The target is the ubiquinol-cytochrome c reductase iron-sulfur subunit from Pseudomonadota.

Target sequence: MNNKGVDKSKRQFLTTALTVVGAVGSGYLAIPFLAQMQPSVKAMAAGAPVEVDISKIETGQLIRIAWRGKPVWILNRTPEVLTTLKSLDNELRDPLSNESNQPPSSKNPGRSIKPEIFVAVGLCTHLGCSPTFRPEIAPNDLGEQWKGGFFCPCHGSWFDLAGRVYRGVPAPSNLEIPPYRYVTDTRIIVGESSEEKKA

Starting antibody Fv, with heavy (HC) and light (LC) chains each numbered sequentially: VH: QVQLQQSAAELARPGASVKMSCKASGYTFTGYRIHWVKQRPGQGLEWIGYIMPISGYTEYNQNFKDKTTLTADKSSSTAYMQLNSLTSEDSAVYYCARSYVPLLLDYWGQGTLVTVSA VL: DIVLTQSPASLAVSLGQRATISCRASESLLGSDYNYLNWFQQTPGQPPKLLIYGASNLESGVPARFSGSGSGTDFSLNIHPMEEDDTAMYFCQQDYKTPLTFGGGTKLEIK

Co-folded model of the target and the binder:
């Protein structure tokens, strides 16, 4: 664990992070898709499942969809993310997700069914603000040892790229992982678990 | 090269307030918390609380919540602690210290002595 | 609040010998595989200086004669061989939960 003496050999933040604007645009484009997936006239009690084509999500890209009136994020991560995530455990409040909300299939270091596709409810667990996706390394405001994650601007809570909350920030638990499963290698359905379906 | 430079000693009367400073240099100020610690002879070290300069968020030890106010100025890389309603029990050295995430206090300021006397 | 109990309160050790300071926590400081227990040295008129973090990790620039051990609730700081510059107060400190808390201190001096 390295709490001091930052290796700051970086790094201009890549323009790919700035192109997160494309991820926001992709989220906007998903709205008509969601309306077409099912009779959404009434989805109050259980929340209608949402099918998503993940083949269009580029590496490093985050898209947003709506499920149960909540923002849900889908992020394409590189395999190296899991290695980085393991190095963070000592800095985290709940590194094994023992007191956080996720399906059993996502109770693992990457908090995902497959390591490359991260799915989370995009609401800070402190007071429900929307965290900002901050994939850049060592930005000017978060310090030399920031290794990518989600930053909640309301009160300064930090989450890693698996949505795991850091120690010493206001948020009490990891970002929620909704139930989801793969329909195919390129399509997932948010709102249904791979292990079990609950009415 | 990391430095936390604290303001000069304070001499104050009971009932007054004092505000001391902790100026940071050599690192990204907004990426670290600033903690405050009280040290009285015979009572050891007491953690007062911290501020997150990036957001202004504070967490206080309950024993100090009504006694202290923590603030920070990002543009000057300076954290402040105000002590209110001073009594002789407030006579101590007050340190600032930084932590990244998690809460490891890796660098400390030199301390500010506060003396409260009639 | 997590209470840290240090012993002894005072210790005199001959040059070149081993000094051992104990710290007991009122609850476990062990996370996954990391102990949130730190050791600080404080010489008169100076701020505390970090020696050991995570129970056993030596801070950069600290001499190798300092070492830490223990897990859970019981921890030790060892200094071997004892040198004149090691005369100071020593504190254990936990950063597992807020409020952060310190042990009562151990005064270490040359016998």
């Amino acid at each position: 664990m390295n709490n001091k003496g930052v290796d700051k050999s970086k790094r201009q933040f890549l323009t790919t992070a700035l192109t997160v604007v494309g991820a926001v645009g992709s989220g906007y484009l998903a709205i008509p898709f969601l309306a077409q997936m099912q009779p959404s006239v009434k989805a109050m009690a259980a929340g209608a499942p949402v099918e998503v084509d993940i083949s269009k999500i580029e590496t490093g890209q985050l898209i947003r969809i709506a499920w149960r009136g909540k923002p849900v994020w889908i992020l394409n991560r590189t395999p190296e993310v899991l290695t980085t995530l393991k190095s963070l455990d000592n800095e985290l409040r709940d590194p094994l997700s023992n007191e956080s909300n996720q399906p059993p299939s996502s109770k693992n270091p990457g908090r995902s069914i497959k390591p490359e596709i991260f799915v989370a409810v995009g609401l800070c667990t402190h007071l429900g603000c929307s965290p900002t996706f901050r994939p850049e390394i060592a930005p000017n405001d978060l310090g030399e040892q920031w290794k990518g994650g989600f930053f909640c601007p309301c009160h300064g809570s930090w989450f890693d790229l698996a949505g795991r909350v850091y120690r010493g920030v206001p948020a009490p638990s990891n970002l929620e992982i909704p139930p989801y499963r793969y329909v195919t290698d390129t399509r997932i359905i948010v709102g249904e678990s791979s292990e079990e379906k609950k009415a | 090269q990391v430095q936390l430079q604290q303001s000069a000693a304070e001499l104050a009367r009971p009932g007054a307030s004092v505000k001391m400073s902790c100026k940071a240099s050599g690192y990204t100020f907004t990426g670290y918390r600033i903690h405050w610690v009280k040290q009285r002879p015979g009572q050891g070290l007491e953690w007062i609380g911290y501020i997150m300069p990036i957001s202004g968020y504070t967490e206080y030890n309950q024993n100090f919540k009504d006694k202290t106010t923590l603030t920070a100025d990002k543009s000057s890389s300076t954290a402040y602690m105000q002590l209110n309603s001073l009594t002789s029990e407030d006579s101590a050295v007050y340190y600032c210290a930084r932590s990244y995430v998690p809460l490891l206090l890796d660098y400390w300021g030199q301390g500010t002595l506060v003396t409260v006397s009639a | 609040d997590i209470v840290l109990t240090q012993s002894p309160a005072s210790l005199a050790v001959s040059l070149g010998q081993r000094a051992t300071i104990s710290c007991r926590a009122s609850e476990s400081l062990l996370g996954s595989d990391y102990n949130y227990l730190n050791w600080f040295q404080q010489t008169p008129g100076q701020p505390p200086k970090l020696l050991i973090y995570g129970a056993s990790n030596l801070e950069s620039g600290v001499p190798a004669r300092f070492s830490g051990s223990g897990s859970g609730t019981d921890f030790s700081l060892n200094i071997h061989p004892m040198e004149e510059d090691d005369t100071a107060m020593y504190f254990c400190q936990q950063d597992y939960k807020t409020p952060l808390t310190f042990g009562g201190g151990t005064k270490l001096e040359i016998k």

All structures and binding effects here are computed, not measured.

## Round 1: three tyrosines

Asparagine goes in place of HC Tyr27, arginine in place of HC Tyr57 and phenylalanine in place of LC Tyr36. HC Tyr27 has no steady contact, HC Tyr57 rests against target His155 and Pro170, and LC Tyr36 hydrogen-bonds to target Arg167 and the Asn90 backbone.

The variant is predicted to bind far worse, with no reliable pose. Phenylalanine lacks tyrosine's hydrogen-bonding hydroxyl, which may contribute.

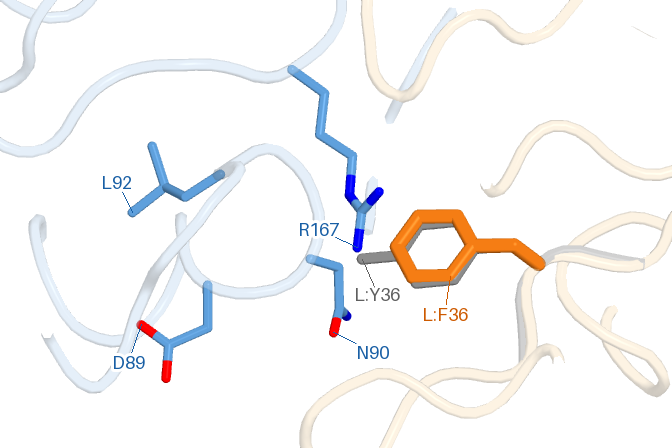
Phenylalanine in place of LC Tyr36, overlaid on the earlier pose near Asn90 and Arg167, with the old side chain gray, the new orange and the target blue. These views use one predicted model apiece and draw its polar contacts as dashes; the discussion ignores those that don't recur across predictions.

## Round 2: HC 31, HC 57 and LC 33

This round puts leucine in place of HC Gly31, phenylalanine in place of HC Tyr57 and serine in place of LC Asp33. The glycine grazes target residues 141–143 and Trp158, the tyrosine meets His155 and Pro170, and the aspartate brushes Asn90.

A much weaker binder is expected, and its placement is uncertain. Leucine may not fit where glycine sits so near the target.

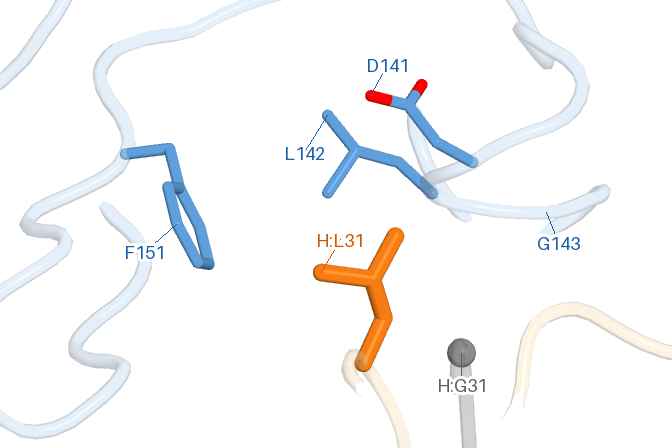
Leucine in place of HC Gly31, beside target Asp141, Leu142 and Gly143.

## Round 3: HC 28, HC 33 and LC 59

Glutamine comes in place of HC Thr28, asparagine in place of HC Arg33 and glycine in place of LC Glu59. The threonine touches target Asp141 and Gly143, the arginine hydrogen-bonds to the Arg167 and Gly168 backbones, and the glutamate has no steady partner.

This design is predicted to bind better and becomes the running best, carrying all three edits forward. HC Gln28 reaches target Asn140 and Gly143, HC Asn33 keeps the Gly168 bond, and HC Met52 gains contact with Pro170. LC Gly59 stays out of contact. Longer reach at HC 28 or less positive charge near target Arg167 could explain the gain.

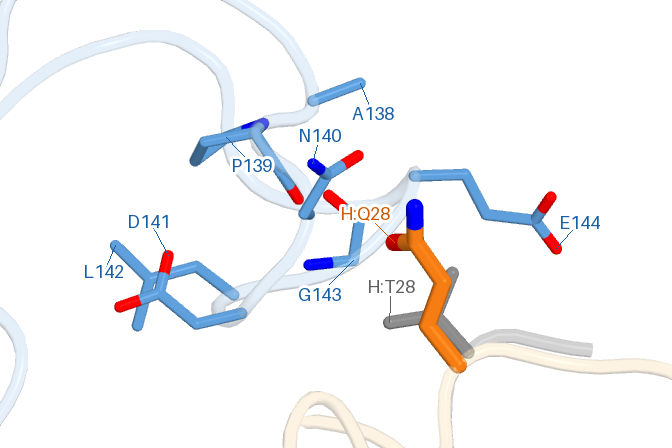
Glutamine in place of HC Thr28, along target residues Ala138 to Glu144.

## Round 4: HC 55, HC 57 and LC 33

The edits are proline in place of HC Ser55 and arginine in place of both HC Tyr57 and LC Asp33. The serine hydrogen-bonds to the target's His155 backbone, the tyrosine touches Pro170, and the aspartate has no lasting contact.

Predicted binding is far worse, and no dependable pose emerges. Proline cannot donate a hydrogen bond and may also distort the loop.

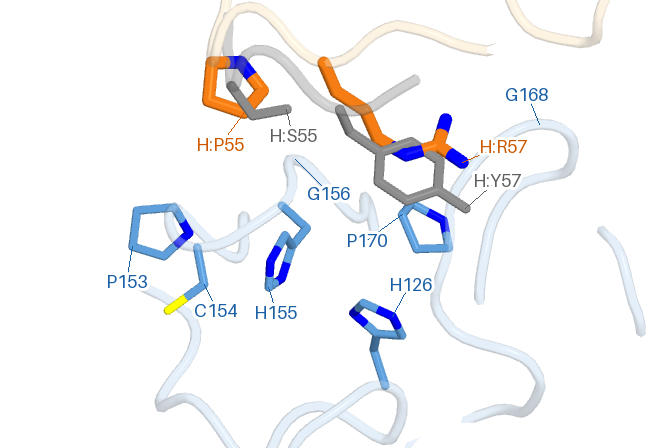
Proline in place of HC Ser55 and arginine in place of HC Tyr57, near target His155 and Pro170.

## Round 5: HC 28 and HC 54

Threonine returns in place of HC Gln28, which touches target Asn140 and Gly143. Glutamate goes in place of HC Ile54, which leans on Phe151.

The result is expected to be a much weaker binder, without a credible pose. The starting design accommodates threonine, so suspicion falls on putting a charge against the target's nonpolar ring.

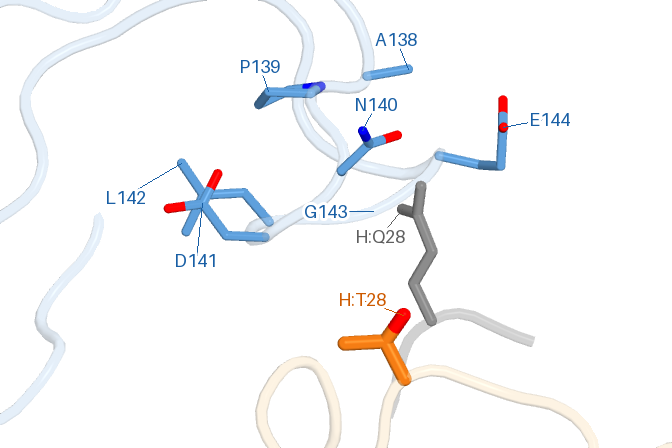
Threonine in place of HC Gln28, near target Asn140 and Gly143.

## Round 6: HC 32, LC 34 and LC 36

Aspartate goes in place of HC Tyr32, proline in place of LC Tyr34 and lysine in place of LC Tyr36. The first tyrosine hydrogen-bonds to target Glu144 and touches Gln145, the second touches Asn90, and the third bridges Asn90 and Arg167.

The variant is predicted to bind far worse and cannot be placed with confidence. Three rings are lost, and like charges may repel: aspartate near target Glu144, lysine near Arg167.

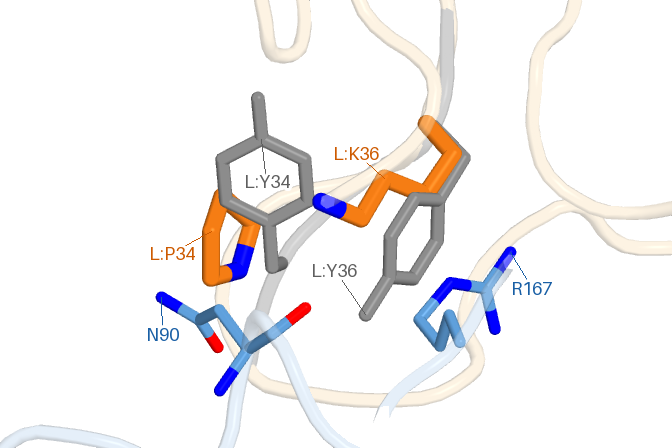
Lysine in place of LC Tyr36 and proline in place of LC Tyr34, overlaid on the earlier pose by target Asn90 and Arg167.

## Round 7: HC 28 and HC 57

Here glycine stands in place of HC Gln28 and methionine in place of HC Tyr57. The old residues touch target Asn140 and Gly143, and Pro170, respectively.

A weaker binder is expected. Methionine lies against target His155 and Pro170, but glycine makes no steady contact and HC Tyr32 loses its Glu144 bond. A looser hold on that target loop is a plausible cause.

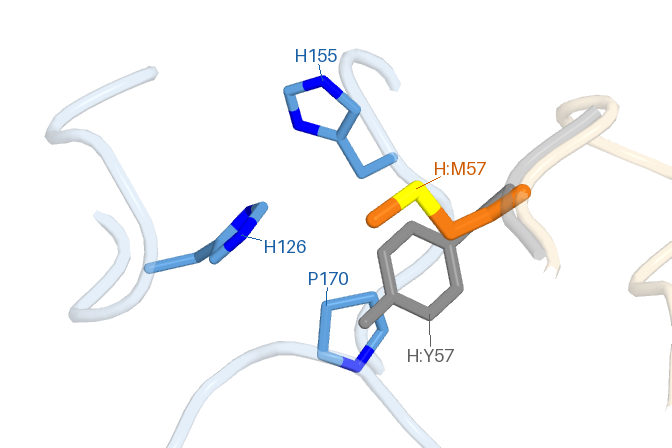
Methionine in place of HC Tyr57, with target His126, His155 and Pro170.

## Round 8: HC 57 and HC 101

Threonine goes in place of HC Tyr57, beside target Pro170, and tyrosine in place of HC Val101, which nestles against Trp158, Tyr166 and Arg167.

The pair is predicted to bind much worse, leaving the pose unresolved. Tyrosine may crowd valine's niche, while threonine may fall short of the target proline.

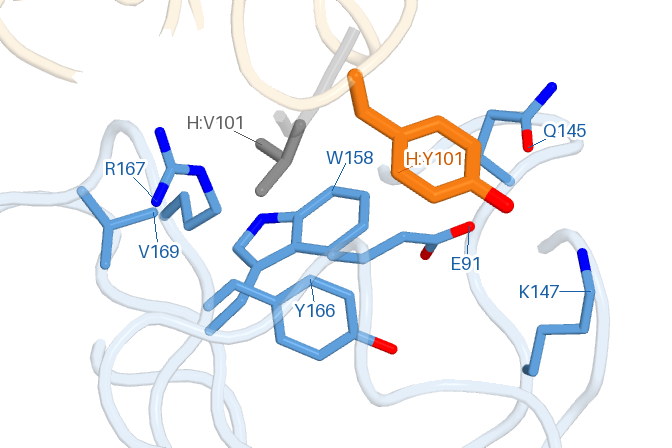
Tyrosine in place of HC Val101, overlaid on the earlier pose near target Trp158, Tyr166 and Arg167.

## Round 9: HC 52, HC 101 and HC 102

This round brings glutamine in place of HC Met52, isoleucine in place of HC Val101 and glycine in place of HC Pro102. The methionine touches target Gly156, Val169 and Pro170; the valine, Trp158, Tyr166 and Arg167; the proline, Glu91 and Arg167.

Binding is predicted to be far worse. Glutamine hydrogen-bonds to the target's Gly156 backbone but loses Val169 and Pro170. Isoleucine keeps both aromatic partners, glycine only skims the surface, and HC Ser55 loses its His155 bond. New hydrogen bonds, including ones from HC Gln28 and HC Tyr32, apparently cannot offset the lost packing.

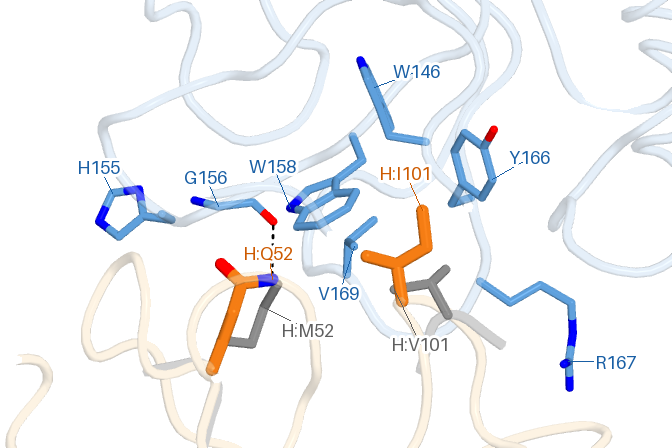
Isoleucine in place of HC Val101 and glutamine in place of HC Met52, near target Gly156, Trp158, Tyr166 and Val169.

## Round 10: HC 32, HC 54 and LC 36

Tryptophan comes in place of HC Tyr32, leucine in place of HC Ile54 and alanine in place of LC Tyr36. The old residues meet target Glu144 and Gln145, Phe151, and Asn90 and Arg167, respectively.

This is expected to be a far weaker binder, with no trustworthy pose. Leucine is a mild change, so losing two hydrogen-bonding tyrosines seems the likelier cause.

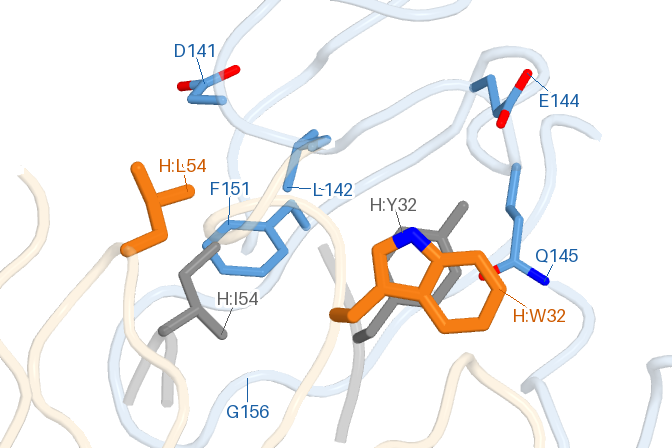
Leucine in place of HC Ile54 and tryptophan in place of HC Tyr32, near target Glu144, Gln145 and Phe151.

## Round 11: HC 57, LC 33 and LC 36

Valine goes in place of HC Tyr57, glutamate in place of LC Asp33 and histidine in place of LC Tyr36. The tyrosines contact target Pro170 and the Asn90–Arg167 pair, respectively; the aspartate has no steady contact.

Much worse binding is predicted, and the complex is poorly defined. Histidine can hydrogen-bond, but may be too short to reach the target's Asn90 backbone.

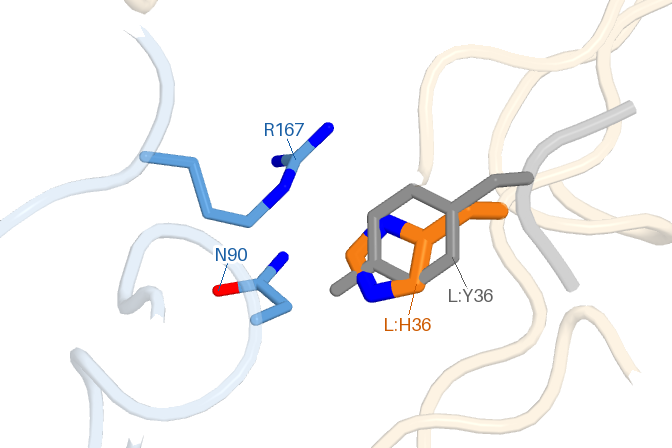
Histidine in place of LC Tyr36, beside target Asn90 and Arg167.

## Round 12: HC 33 and HC 102

Histidine goes in place of HC Asn33, which hydrogen-bonds to the target's Gly168 backbone, and asparagine in place of HC Pro102, which touches Glu91 and Arg167.

The design is expected to be a stronger binder and becomes the running best with both edits. Histidine keeps the Gly168 bond, and asparagine still touches Glu91. New hydrogen bonds link HC Gln28 to the target's Pro139 backbone, HC Gly31 to the Asp141 backbone, and HC Tyr32 to Gln145. The gain may come from neighbouring loops settling more snugly, though neither edit is tested alone.

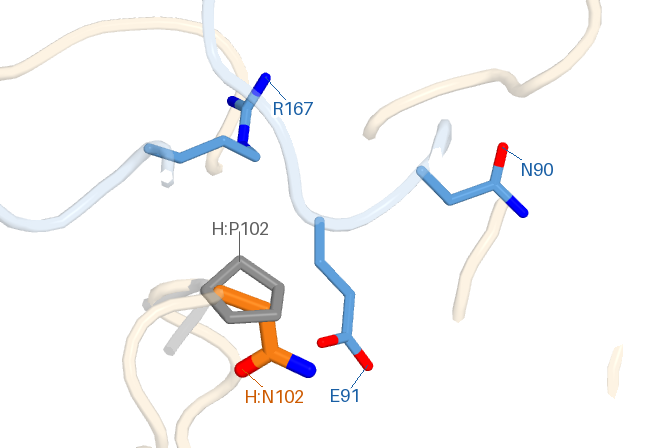
Asparagine in place of HC Pro102, near target Asn90, Glu91 and Arg167.

## Round 13: HC 50, HC 100 and HC 101

The edits are asparagine in place of HC Tyr50, arginine in place of HC Tyr100 and glycine in place of HC Val101. HC Tyr50 hydrogen-bonds to the target's Gly168 backbone, and HC Tyr100 to those of Leu142 and Trp146. The valine fits against Trp158, Tyr166 and Val169.

The variant is predicted to bind far worse, with no convincing pose. It probably gives up too much central packing and hydrogen bonding at once.

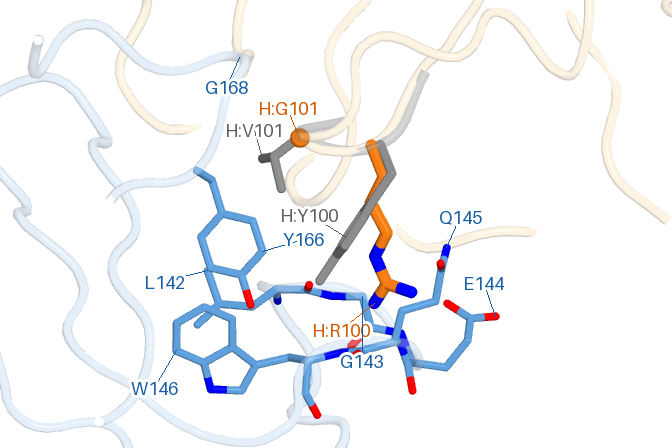
Glycine in place of HC Val101 and arginine in place of HC Tyr100, overlaid on the earlier pose near target Leu142, Trp146 and Tyr166.

## Round 14: HC 28 and HC 103

Histidine comes in place of HC Gln28, which hydrogen-bonds to the target's Pro139 and Gly143 backbones. Glycine goes in place of HC Leu103, which covers Arg167 and Gly168.

A much weaker binder is expected. The pose shifts, histidine touches only target Asn140, and glycine has no steady contact. HC Gly31, HC Tyr32 and HC His33 each lose a hydrogen bond, suggesting that the replaced side chains help seat their neighbours.

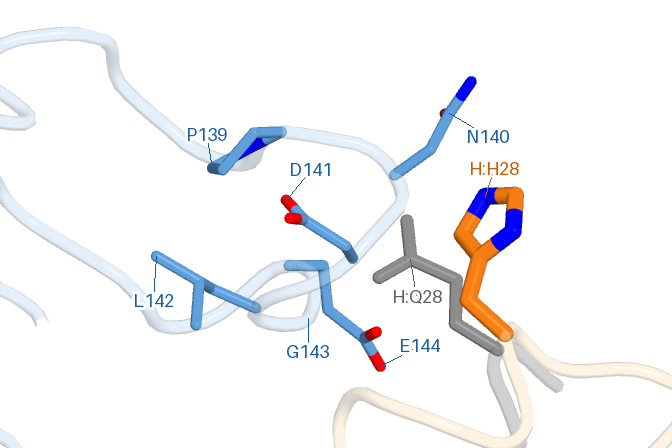
Histidine in place of HC Gln28, along target residues Pro139 to Glu144.

## Round 15: HC 50, HC 101 and LC 36

Glutamate goes in place of HC Tyr50, phenylalanine in place of HC Val101 and aspartate in place of LC Tyr36. The tyrosines hydrogen-bond to the target's Gly168 and Asn90 backbones, respectively, and the valine meets Trp158, Tyr166 and Val169.

This combination is predicted to bind far worse, and its pose is undetermined. Charged carboxylates cannot donate hydrogen bonds as tyrosine does, and phenylalanine may be too bulky.

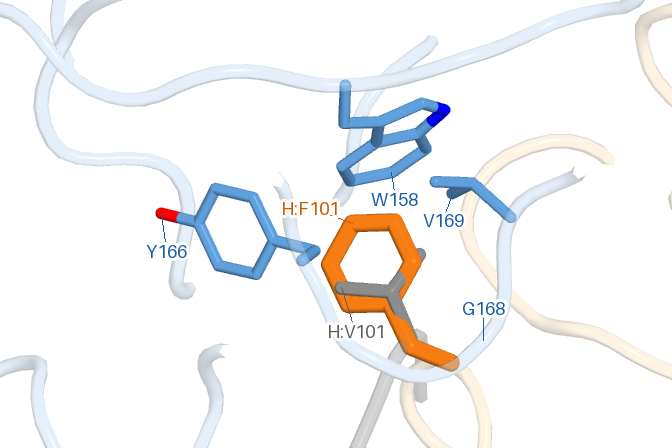
Phenylalanine in place of HC Val101, overlaid on the earlier pose near target Trp158, Tyr166 and Val169.

## What the predictions favor

The overall best comes from round 12 and is predicted to bind better than the start, with a confidently modelled interface. It carries HC Gln28, HC His33, HC Asn102 and LC Gly59.

Final sequence: VH: QVQLQQSAAELARPGASVKMSCKASGYQFTGYHIHWVKQRPGQGLEWIGYIMPISGYTEYNQNFKDKTTLTADKSSSTAYMQLNSLTSEDSAVYYCARSYVNLLLDYWGQGTLVTVSA VL: DIVLTQSPASLAVSLGQRATISCRASESLLGSDYNYLNWFQQTPGQPPKLLIYGASNLGSGVPARFSGSGSGTDFSLNIHPMEEDDTAMYFCQQDYKTPLTFGGGTKLEIK

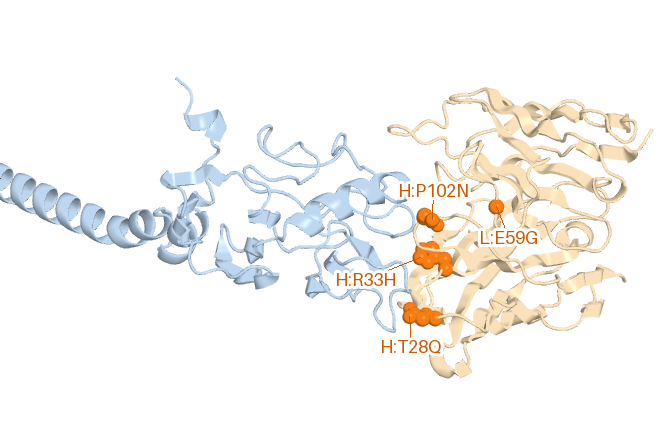
The final complex, with the target pale blue, the binder pale orange and side chains that differ from the start as orange spheres.

Every round combines edits, so preferences at single positions are inferences. The predictions favor polar side chains that reach the target's backbone: glutamine at HC 28 and tyrosine at HC 100 for the Pro139–Trp146 loop, histidine at HC 33 and tyrosine at HC 50 for Gly168, serine at HC 55 for His155, and tyrosine at LC 36 for Asn90. HC Tyr32 adds bonds to target Glu144 and Gln145.

Between these, the models favor well-fitted packing: valine at HC 101 against target Trp158 and Tyr166, methionine at HC 52 by Val169, isoleucine at HC 54 on Phe151, tyrosine at HC 57 on Pro170, and leucine at HC 103 over Arg167 and Gly168. They argue against adding charge at these contacts, adding bulk at HC 31 or HC 101, trimming contact residues to glycine, and replacing the interface tyrosines.